The target is an outer membrane protein beta-barrel domain-containing protein from Acidobacteriaceae.

Target sequence: MNLRSSFFLPLVLALTCATLQAQARLAIYGTVGGESVAHQSWTTAGTLGAYVGVSGAGPISLAIDGRADLSSNIKSGLFGPRLAIHPPVFPIKPYIELLIGGSGVKNGSTSFAARYVLGADTTILPRVDWRILDFSDGLNDIAGSHPKTLSTGLVLRF

Starting nanobody, numbered sequentially along the chain: QVQLVESGGGSVQAGGSLRLSCAASGRTSSIYFMAWFRQAPGKERENVAVISTRNGKAYYAESVKGRFTISRDNAKNTVYLQMNSLKPEDTAVYYCAAIDSLYSSPSNPLDYDYWGQGTQVTVSS

This is the structural model for those sequences.
């Protein structure tokens, strides 16, 4: 009996209810790219995720981001704060994230993961961003290494 | 959801002044930036000035710095563009625009969610 795994469902329901009850700005995104583990060659990886805006002050915005990374080697589910800059004189919107959650090798156990993200978005159509680059790297070792990802894709803003 | 109405356009001699107004109505509490754009005949629409509704900071195109001032009446959701020392090159249709998203860039016209219909400004030499 694993009662700890049932914590995830109430957390997901609570986050869903909060977004339905609050005036939050939602974005969803999908990216494709590569992942490198322990300086090995890069393998194909995909990411799906969403972020919900929390606050903004001038050219700076704060959001909560959640993402799932899938590759042939590693699977992860992560969430955390997203800080973005929206320069008034330049259309590139850089961001950083600090994410925590779970990650595991294929056919292995899931362990705690902490990662940072550096990226940049630019608007190419109303409510659509090109995620020019999304780079992430581990802050802790997973199976003796720091997995890195590099990807590009699209963001839909609602 | 948000309506923008410009006023104050007209004709003026070079060296003169005009004051444009943009009244916002509807769901204005979600607006993060308001801006003025202009479009001269045969040219692309360009940003003139931007103001944050949160802290009131203003940003200007280089061609209008020192001559134009953007300001906002917090209580009335109205934005003004004071245009001084006008030149014939300032002749254009002036548009008010607004952003209602935390994820938008105020320098990118594709990020502006609401636009007014425009008001003509003509500067004769």
């Amino acid at each position: 009996m694993n009662l700890r795994s049932s914590f995830f469902l109430p957390l997901v329901l609570a986050l869903t209810c909060a977004t339905l009850q609050a005036q939050a700005r939602l974005a969803i995104y999908g990216t494709v790219g590569g992942e490198s583990v322990a300086h090995q060659s890069w393998t194909t990886a995909g990411t799906l995720g969403a972020y919900v805006g929390v606050s903004g002050a001038g050219p700076i915005s704060l959001a909560i981001d959640g993402r799932a990374d899938l590759s042939s080697n590693i699977k992860s589910g992560l969430f955390g704060p997203r800080l973005a800059i929206h320069p008034p004189v330049f259309p590139i919107k850089p961001y950083i994230e600090l994410l925590i959650g779970g990650s595991g090798v294929k056919n292995g156990s899931t362990s705690f993961a902490a990662r940072y993200v550096l990226g940049a978005d630019t608007t190419i159509l109303p409510r659509v961003d090109w995620r020019i680059l999304d780079f992430s790297d581990g802050l802790n070792d997973i199976a003796g290494s720091h997995p890195k990802t590099l990807s590009t894709g699209l963001v839909l803003r609602f | 959801q948000v309506q923008l109405v410009e006023s104050g356009g007209g004709s003026v001699q070079a060296g003169g002044s005009l004051r444009l107004s943009c009244a916002a109505s509807g769901r204005t509490s979600s607006i993060y930036f308001m801006a003025w754009f202009r479009q001269a005949p045969g040219k692309e629409r360009e940003n003139v000035a931007v103001i944050s509704t949160r802290n009131g900071k203003a940003y200007y195109a280089e061609s209008v710095k020192g001559r134009f001032t953007i300001s906002r009446d917090n209580a009335k959701n109205t934005v003004y563009l004071q245009m001084n020392s006008l030149k014939p090159e300032d002749t254009a249709v002036y548009y008010c625009a607004a952003i209602d998203s935390l994820y938008s860039s105020p320098s990118n016209p594709l990020d502006y969610d609401y636009w007014g219909q425009g008001t003509q400004v003509t500067v004769s030499s």

All structures and outcomes here are computed predictions, and none reflects a measured affinity.

Following S107A, the target is predicted to be bound better than by the starting nanobody. In CDR3, Ser107 rests against target Val89 and Phe90 and forms a backbone-to-backbone hydrogen bond with target Pro88. Alanine keeps these contacts and gives up the hydroxyl's bond to the Phe90 backbone. A methyl group probably suits this nonpolar loop well enough to outweigh that loss, and the design becomes the running best.

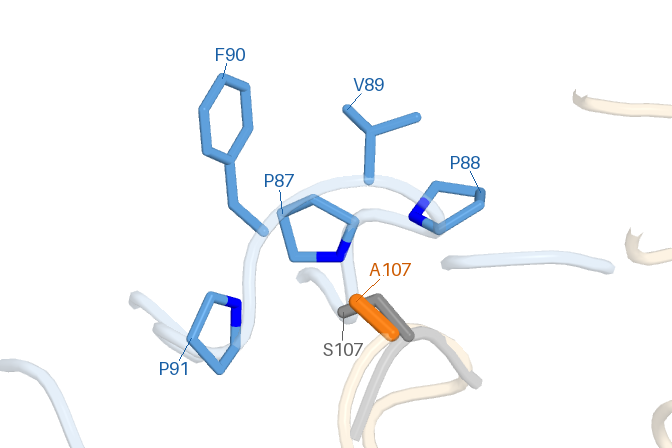
S107A beside target Pro88, Val89 and Phe90, with the old side chain gray, the new one orange and target residues blue. In every panel, a dashed line is a polar contact in that particular model; a bond that most other predictions lack is treated as absent in the text.

S104Y, when placed in the running best, shifts predicted binding very unfavorably. Ser104 of CDR3 hydrogen-bonds through its backbone to target His86, whereas the tyrosine design cannot be placed reliably on the target. The ring may be too bulky for this part of the loop, though there are no dependable new contacts to confirm it. Serine stays.

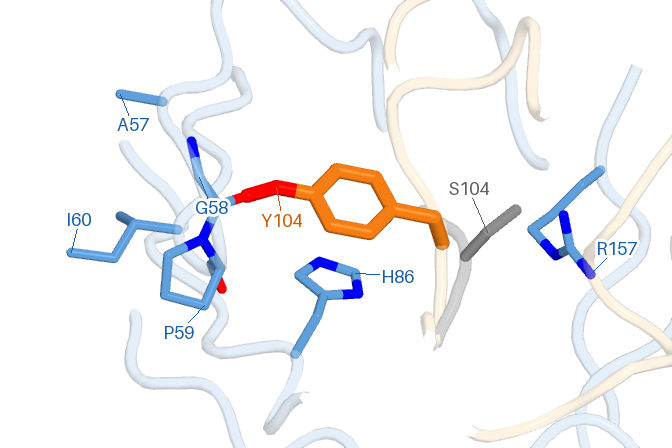
S104Y with target Gly58, Pro59, His86 and Arg157.

Grafting S105W onto the running best greatly loosens its modelled grip. Ser105, also in CDR3, lies against target Pro91 and Lys93 and hydrogen-bonds to the backbone of target Phe90. Tryptophan replaces that small hydroxyl side chain with a large indole, and no trustworthy binding geometry emerges. Crowding is a plausible cause, and the substitution is dropped.

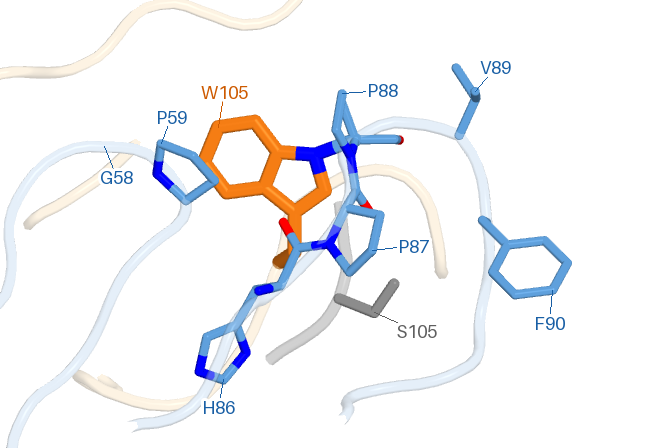
S105W near the target loop from His86 to Phe90.

Following S105V, the target is expected to be bound far worse than by the running best. Valine cannot make the serine's side-chain bond to the backbone of target Phe90, and the binder's placement is again uncertain. Since a much smaller residue than tryptophan also fares badly, the site may need the hydroxyl in this design or may have no room even for a branched side chain. The binder keeps Ser105.

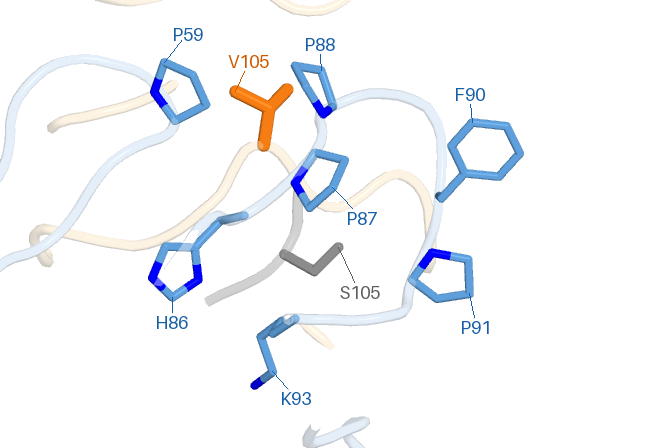
S105V laid onto the earlier design's pose, with target Phe90, Pro91 and Lys93.

D111E, placed in the running best, shifts computed binding unfavorably. Either acid at this CDR3 position forms salt bridges with target Lys93 and Arg157, touches and hydrogen-bonds to target Thr123, and sits near the like charge of target Asp129. Elsewhere, binder Pro106 loses its contact with target His86. Fitting the extra methylene into the same network may displace the loop, and aspartate is retained.

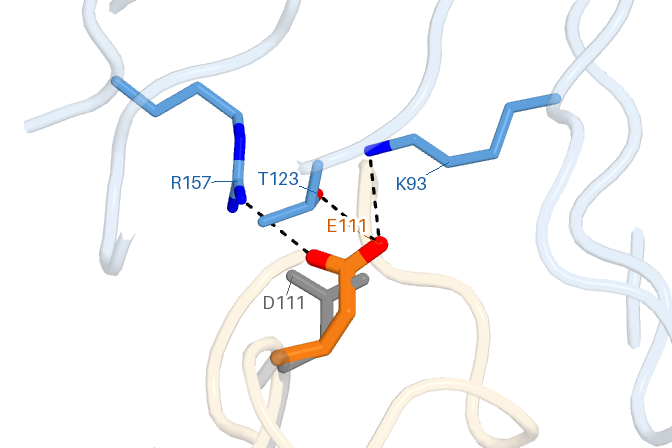
D111E with target Lys93, Thr123 and Arg157.

Grafting S52A onto the running best leaves its predicted grip about the same. Ser52 of CDR2 only grazes target Gly58, and alanine makes no consistent contact, while binder Leu102 picks up a contact with target Gly56. The hydroxyl appears to contribute little in this design. The substitution is not carried forward.

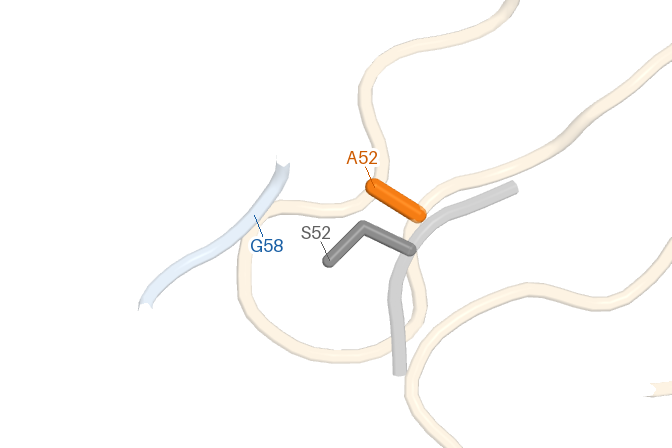
S52A beside target Gly58.

Following D113Q, predicted binding is weaker than that of the running best. Asp113, near the end of CDR3, forms a salt bridge with target Arg127, but neutral glutamine finds no lasting partner. The bridge from binder Asp100 to the same arginine disappears too. This suggests that the acids hold Arg127 together and that an amide cannot stand in for the charge, so Asp113 stays.

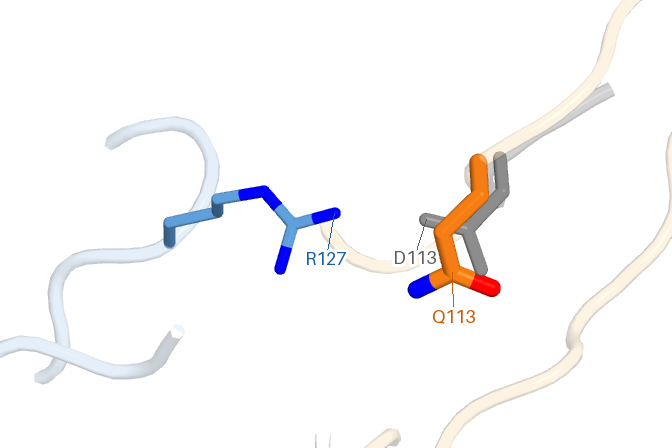
D113Q beside target Arg127.

Y59F, when placed in the running best, leaves modelled binding roughly where it was. Both rings at this CDR2 position lie against target Pro88. Aromatic faces pair well with proline, and the contact seems not to depend on the tyrosine hydroxyl. The running best keeps Tyr59.

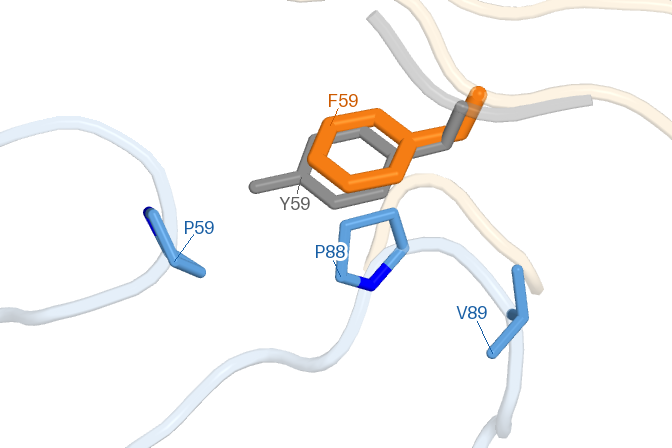
Y59F with target Pro59, Pro88 and Val89.

Grafting Y103R onto the running best loosens its computed grip. Tyr103 of CDR3 contacts target Arg25, Tyr51, Gly53 and Arg157. Its hydroxyl bonds to the Arg25 and Gly53 backbones, and its own backbone bonds to target His86 and Lys93. The arginine design settles into no reliable arrangement, perhaps because it brings positive charge into an already basic patch. It is set aside.

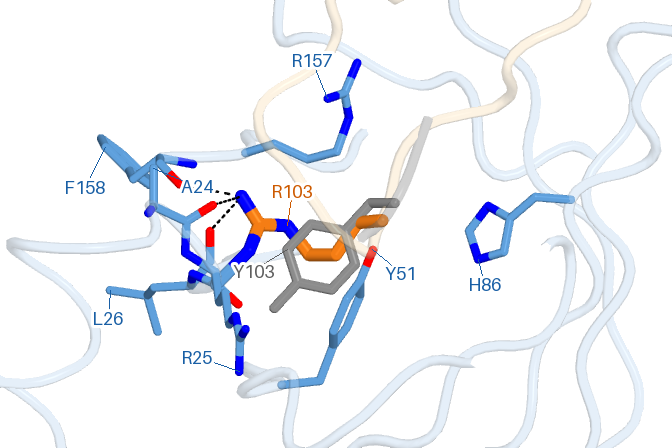
Y103R with target Arg25, Tyr51, His86 and Arg157.

Following A107V, the target is predicted to be held less well than by the running best. Valine keeps the CDR3 alanine's contacts with target Val89 and Phe90 and reaches target Pro91, but the backbone bond to target Pro88 is lost. The branched side chain may push the main chains apart, costing more than the added nonpolar contact returns. Alanine remains.

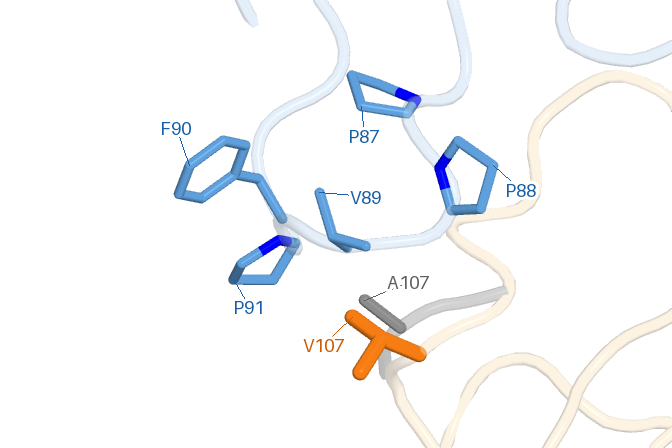
A107V against the target loop from Pro87 to Pro91.

Y103E, placed in the running best, shifts predicted binding favorably. The tyrosine's bonds to the backbones of target Arg25 and Gly53 give way to a salt bridge with target Arg82 and a hydrogen bond to target Ser61. Glutamate still touches target Tyr51 and keeps the backbone bond to target Lys93, while the bond to target His86 becomes a packing contact. Binder Ser105 also loses its bond to target Phe90. Charge pairing probably outweighs these losses, which fits the opposite result with arginine. The running best now carries S107A and Y103E.

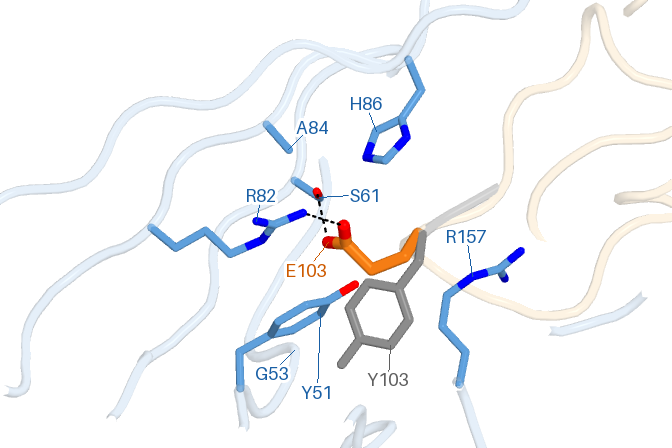
Y103E with target Tyr51, Ser61, Arg82 and His86.

Grafting F33W onto the running best improves its modelled grip. Phe33 in CDR1 covers target Gly58, and the larger indole extends to target Pro59. New hydrogen bonds link binder Tyr32 to target Arg25 and binder Ser52 to the Gly58 backbone, while binder Ser104 trades its backbone bond to target His86 for a bond to target Arg157. The gain may come from broader coverage of the glycine-proline loop, from these accompanying shifts, or from both. F33W joins the running best.

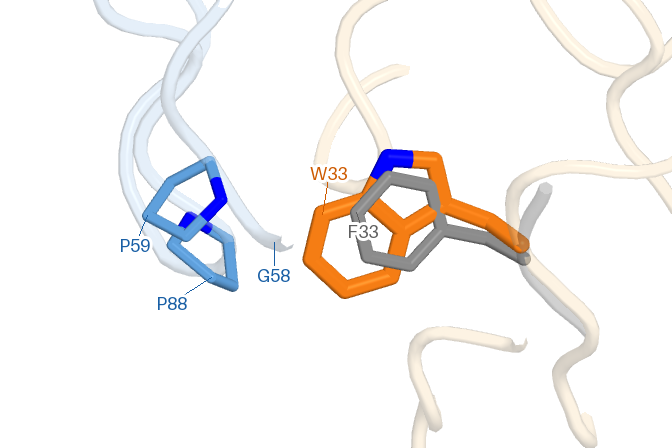
F33W with target Gly58, Pro59 and Pro88.

Following S104E, the target is expected to be bound worse than by the running best. Glutamate replaces the CDR3 serine's hydrogen bond to target Arg157 with salt bridges to target Arg127 and Arg157. Meanwhile, binder Tyr32 moves from target Arg25 to the backbones of target Ala57 and Gly58, binder Ser52 loses its bond to Gly58, and binder Asn108 meets target Pro91. The longer side chain seems to gain its charge pairs at the price of rearranging the interface, and it is not kept.

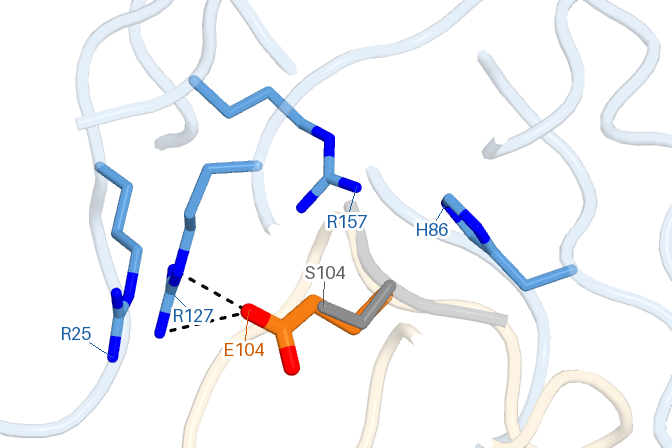
S104E with target Arg25, His86, Arg127 and Arg157.

S101I, when placed in the running best, moves computed binding in an unfavorable direction. Ser101 of CDR3 only brushes target Ala24, Arg127 and Arg157. Isoleucine presses against Ala24 and Arg127, but binder Asp100 loses its salt bridge to that arginine, and the backbone bond to target His86 passes from binder Leu102 to binder Ser104. The added bulk likely disturbs polar contacts worth more than its packing. Serine stays.

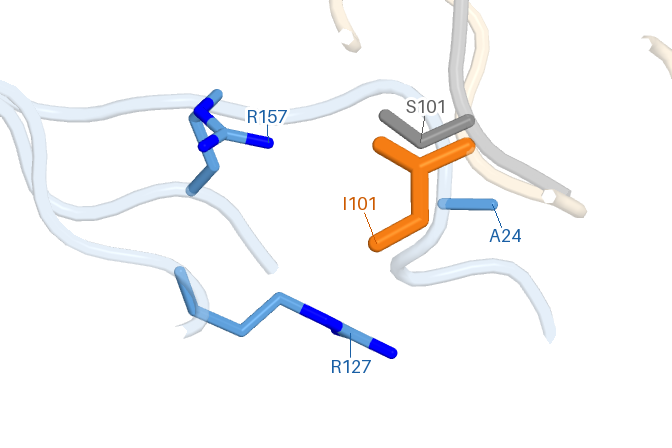
S101I with target Ala24, Arg127 and Arg157.

Grafting S104A onto the running best leaves its predicted grip essentially unchanged. Alanine loses the serine's hydrogen bond to target Arg157 and takes over the backbone bond to target His86 from binder Leu102, which now touches target Ser61. Binder Asp111 is also no longer close to target Asp129. Taken with the tyrosine and glutamate results, this suggests that small size matters more here than the hydroxyl. The running best retains Ser104.

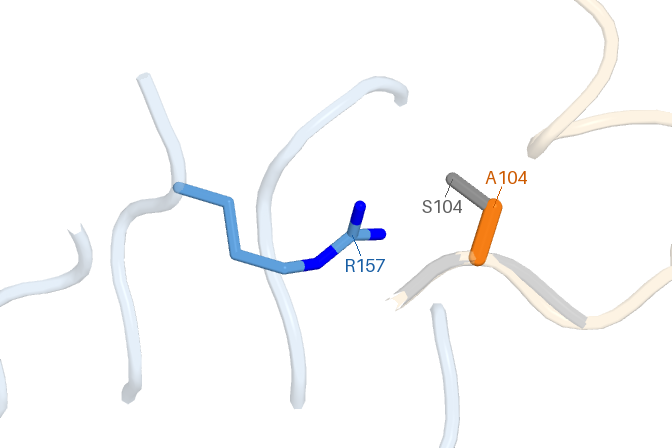
S104A beside target Arg157.

Following L102K, modelled binding is weaker than that of the running best. Leu102 of CDR3 lies across target Arg25, Gly53 and Ser55, whereas lysine keeps only the Ser55 contact and the backbone bond to target His86. Binder Asp100 and Ser101 now engage Arg25, but binder Tyr32 loses its bond to it, and binder Ser52 loses its bond to target Gly58. A flexible, charged chain probably covers this strand surface less well than leucine, which is retained.

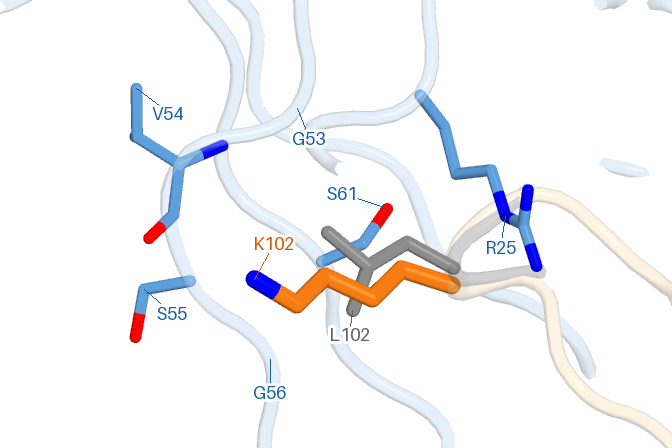
L102K with target Arg25, Gly53, Ser55 and Ser61.

S101K, placed in the running best, shifts predicted binding sharply for the worse. Where the CDR3 serine makes only glancing contact, lysine puts a positive charge beside target Arg127 and Arg157. The backbone bond of binder Glu103 moves from target Lys93 to Arg157, and binder Ser104 lets go of Arg157 and replaces binder Leu102 in bonding to target His86. Repulsion on top of added bulk would explain why lysine costs more than isoleucine. The substitution is discarded.

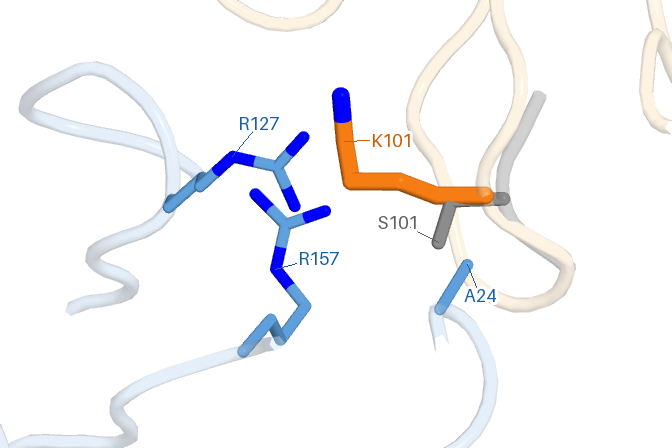
S101K with target Ala24, Arg127 and Arg157.

The best design overall combines F33W, Y103E and S107A. It is predicted to bind far better than the starting nanobody, and its interface is modelled with confidence.

Final sequence: QVQLVESGGGSVQAGGSLRLSCAASGRTSSIYWMAWFRQAPGKERENVAVISTRNGKAYYAESVKGRFTISRDNAKNTVYLQMNSLKPEDTAVYYCAAIDSLESSPANPLDYDYWGQGTQVTVSS

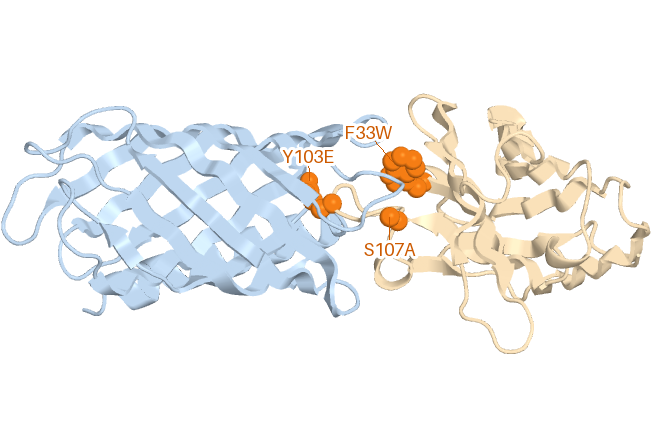
The whole final complex, with the target pale blue, the binder pale orange and the side chains from F33W, Y103E and S107A as orange spheres.

The predictions favor a binder whose CDR3 carries most of the interface and brings well-placed acids to the target's arginines. Binder Glu103 pairs with target Arg82, binder Asp100 and Asp113 with target Arg127, and binder Asp111 with target Arg157, where the shorter acid is preferred.

They also favor nonpolar side chains sized to each surface. On the binder, these are a broad aromatic at 33 over target Gly58 and Pro59, tyrosine or phenylalanine at 59 against target Pro88, leucine at 102 across target Gly53 and Ser55, and alanine at 107 beside target Val89 and Phe90. Binder positions 101, 104 and 105 do best small, with serine at each and alanine about as good at 104.

The changes to avoid in the binder are positive charge at 101, 102 or 103, removal of the acid at 113, and larger or branched side chains at 101, 104, 105 or 107. Even a new salt bridge or added packing can come with weaker predicted binding when the surrounding contacts shift to accommodate it.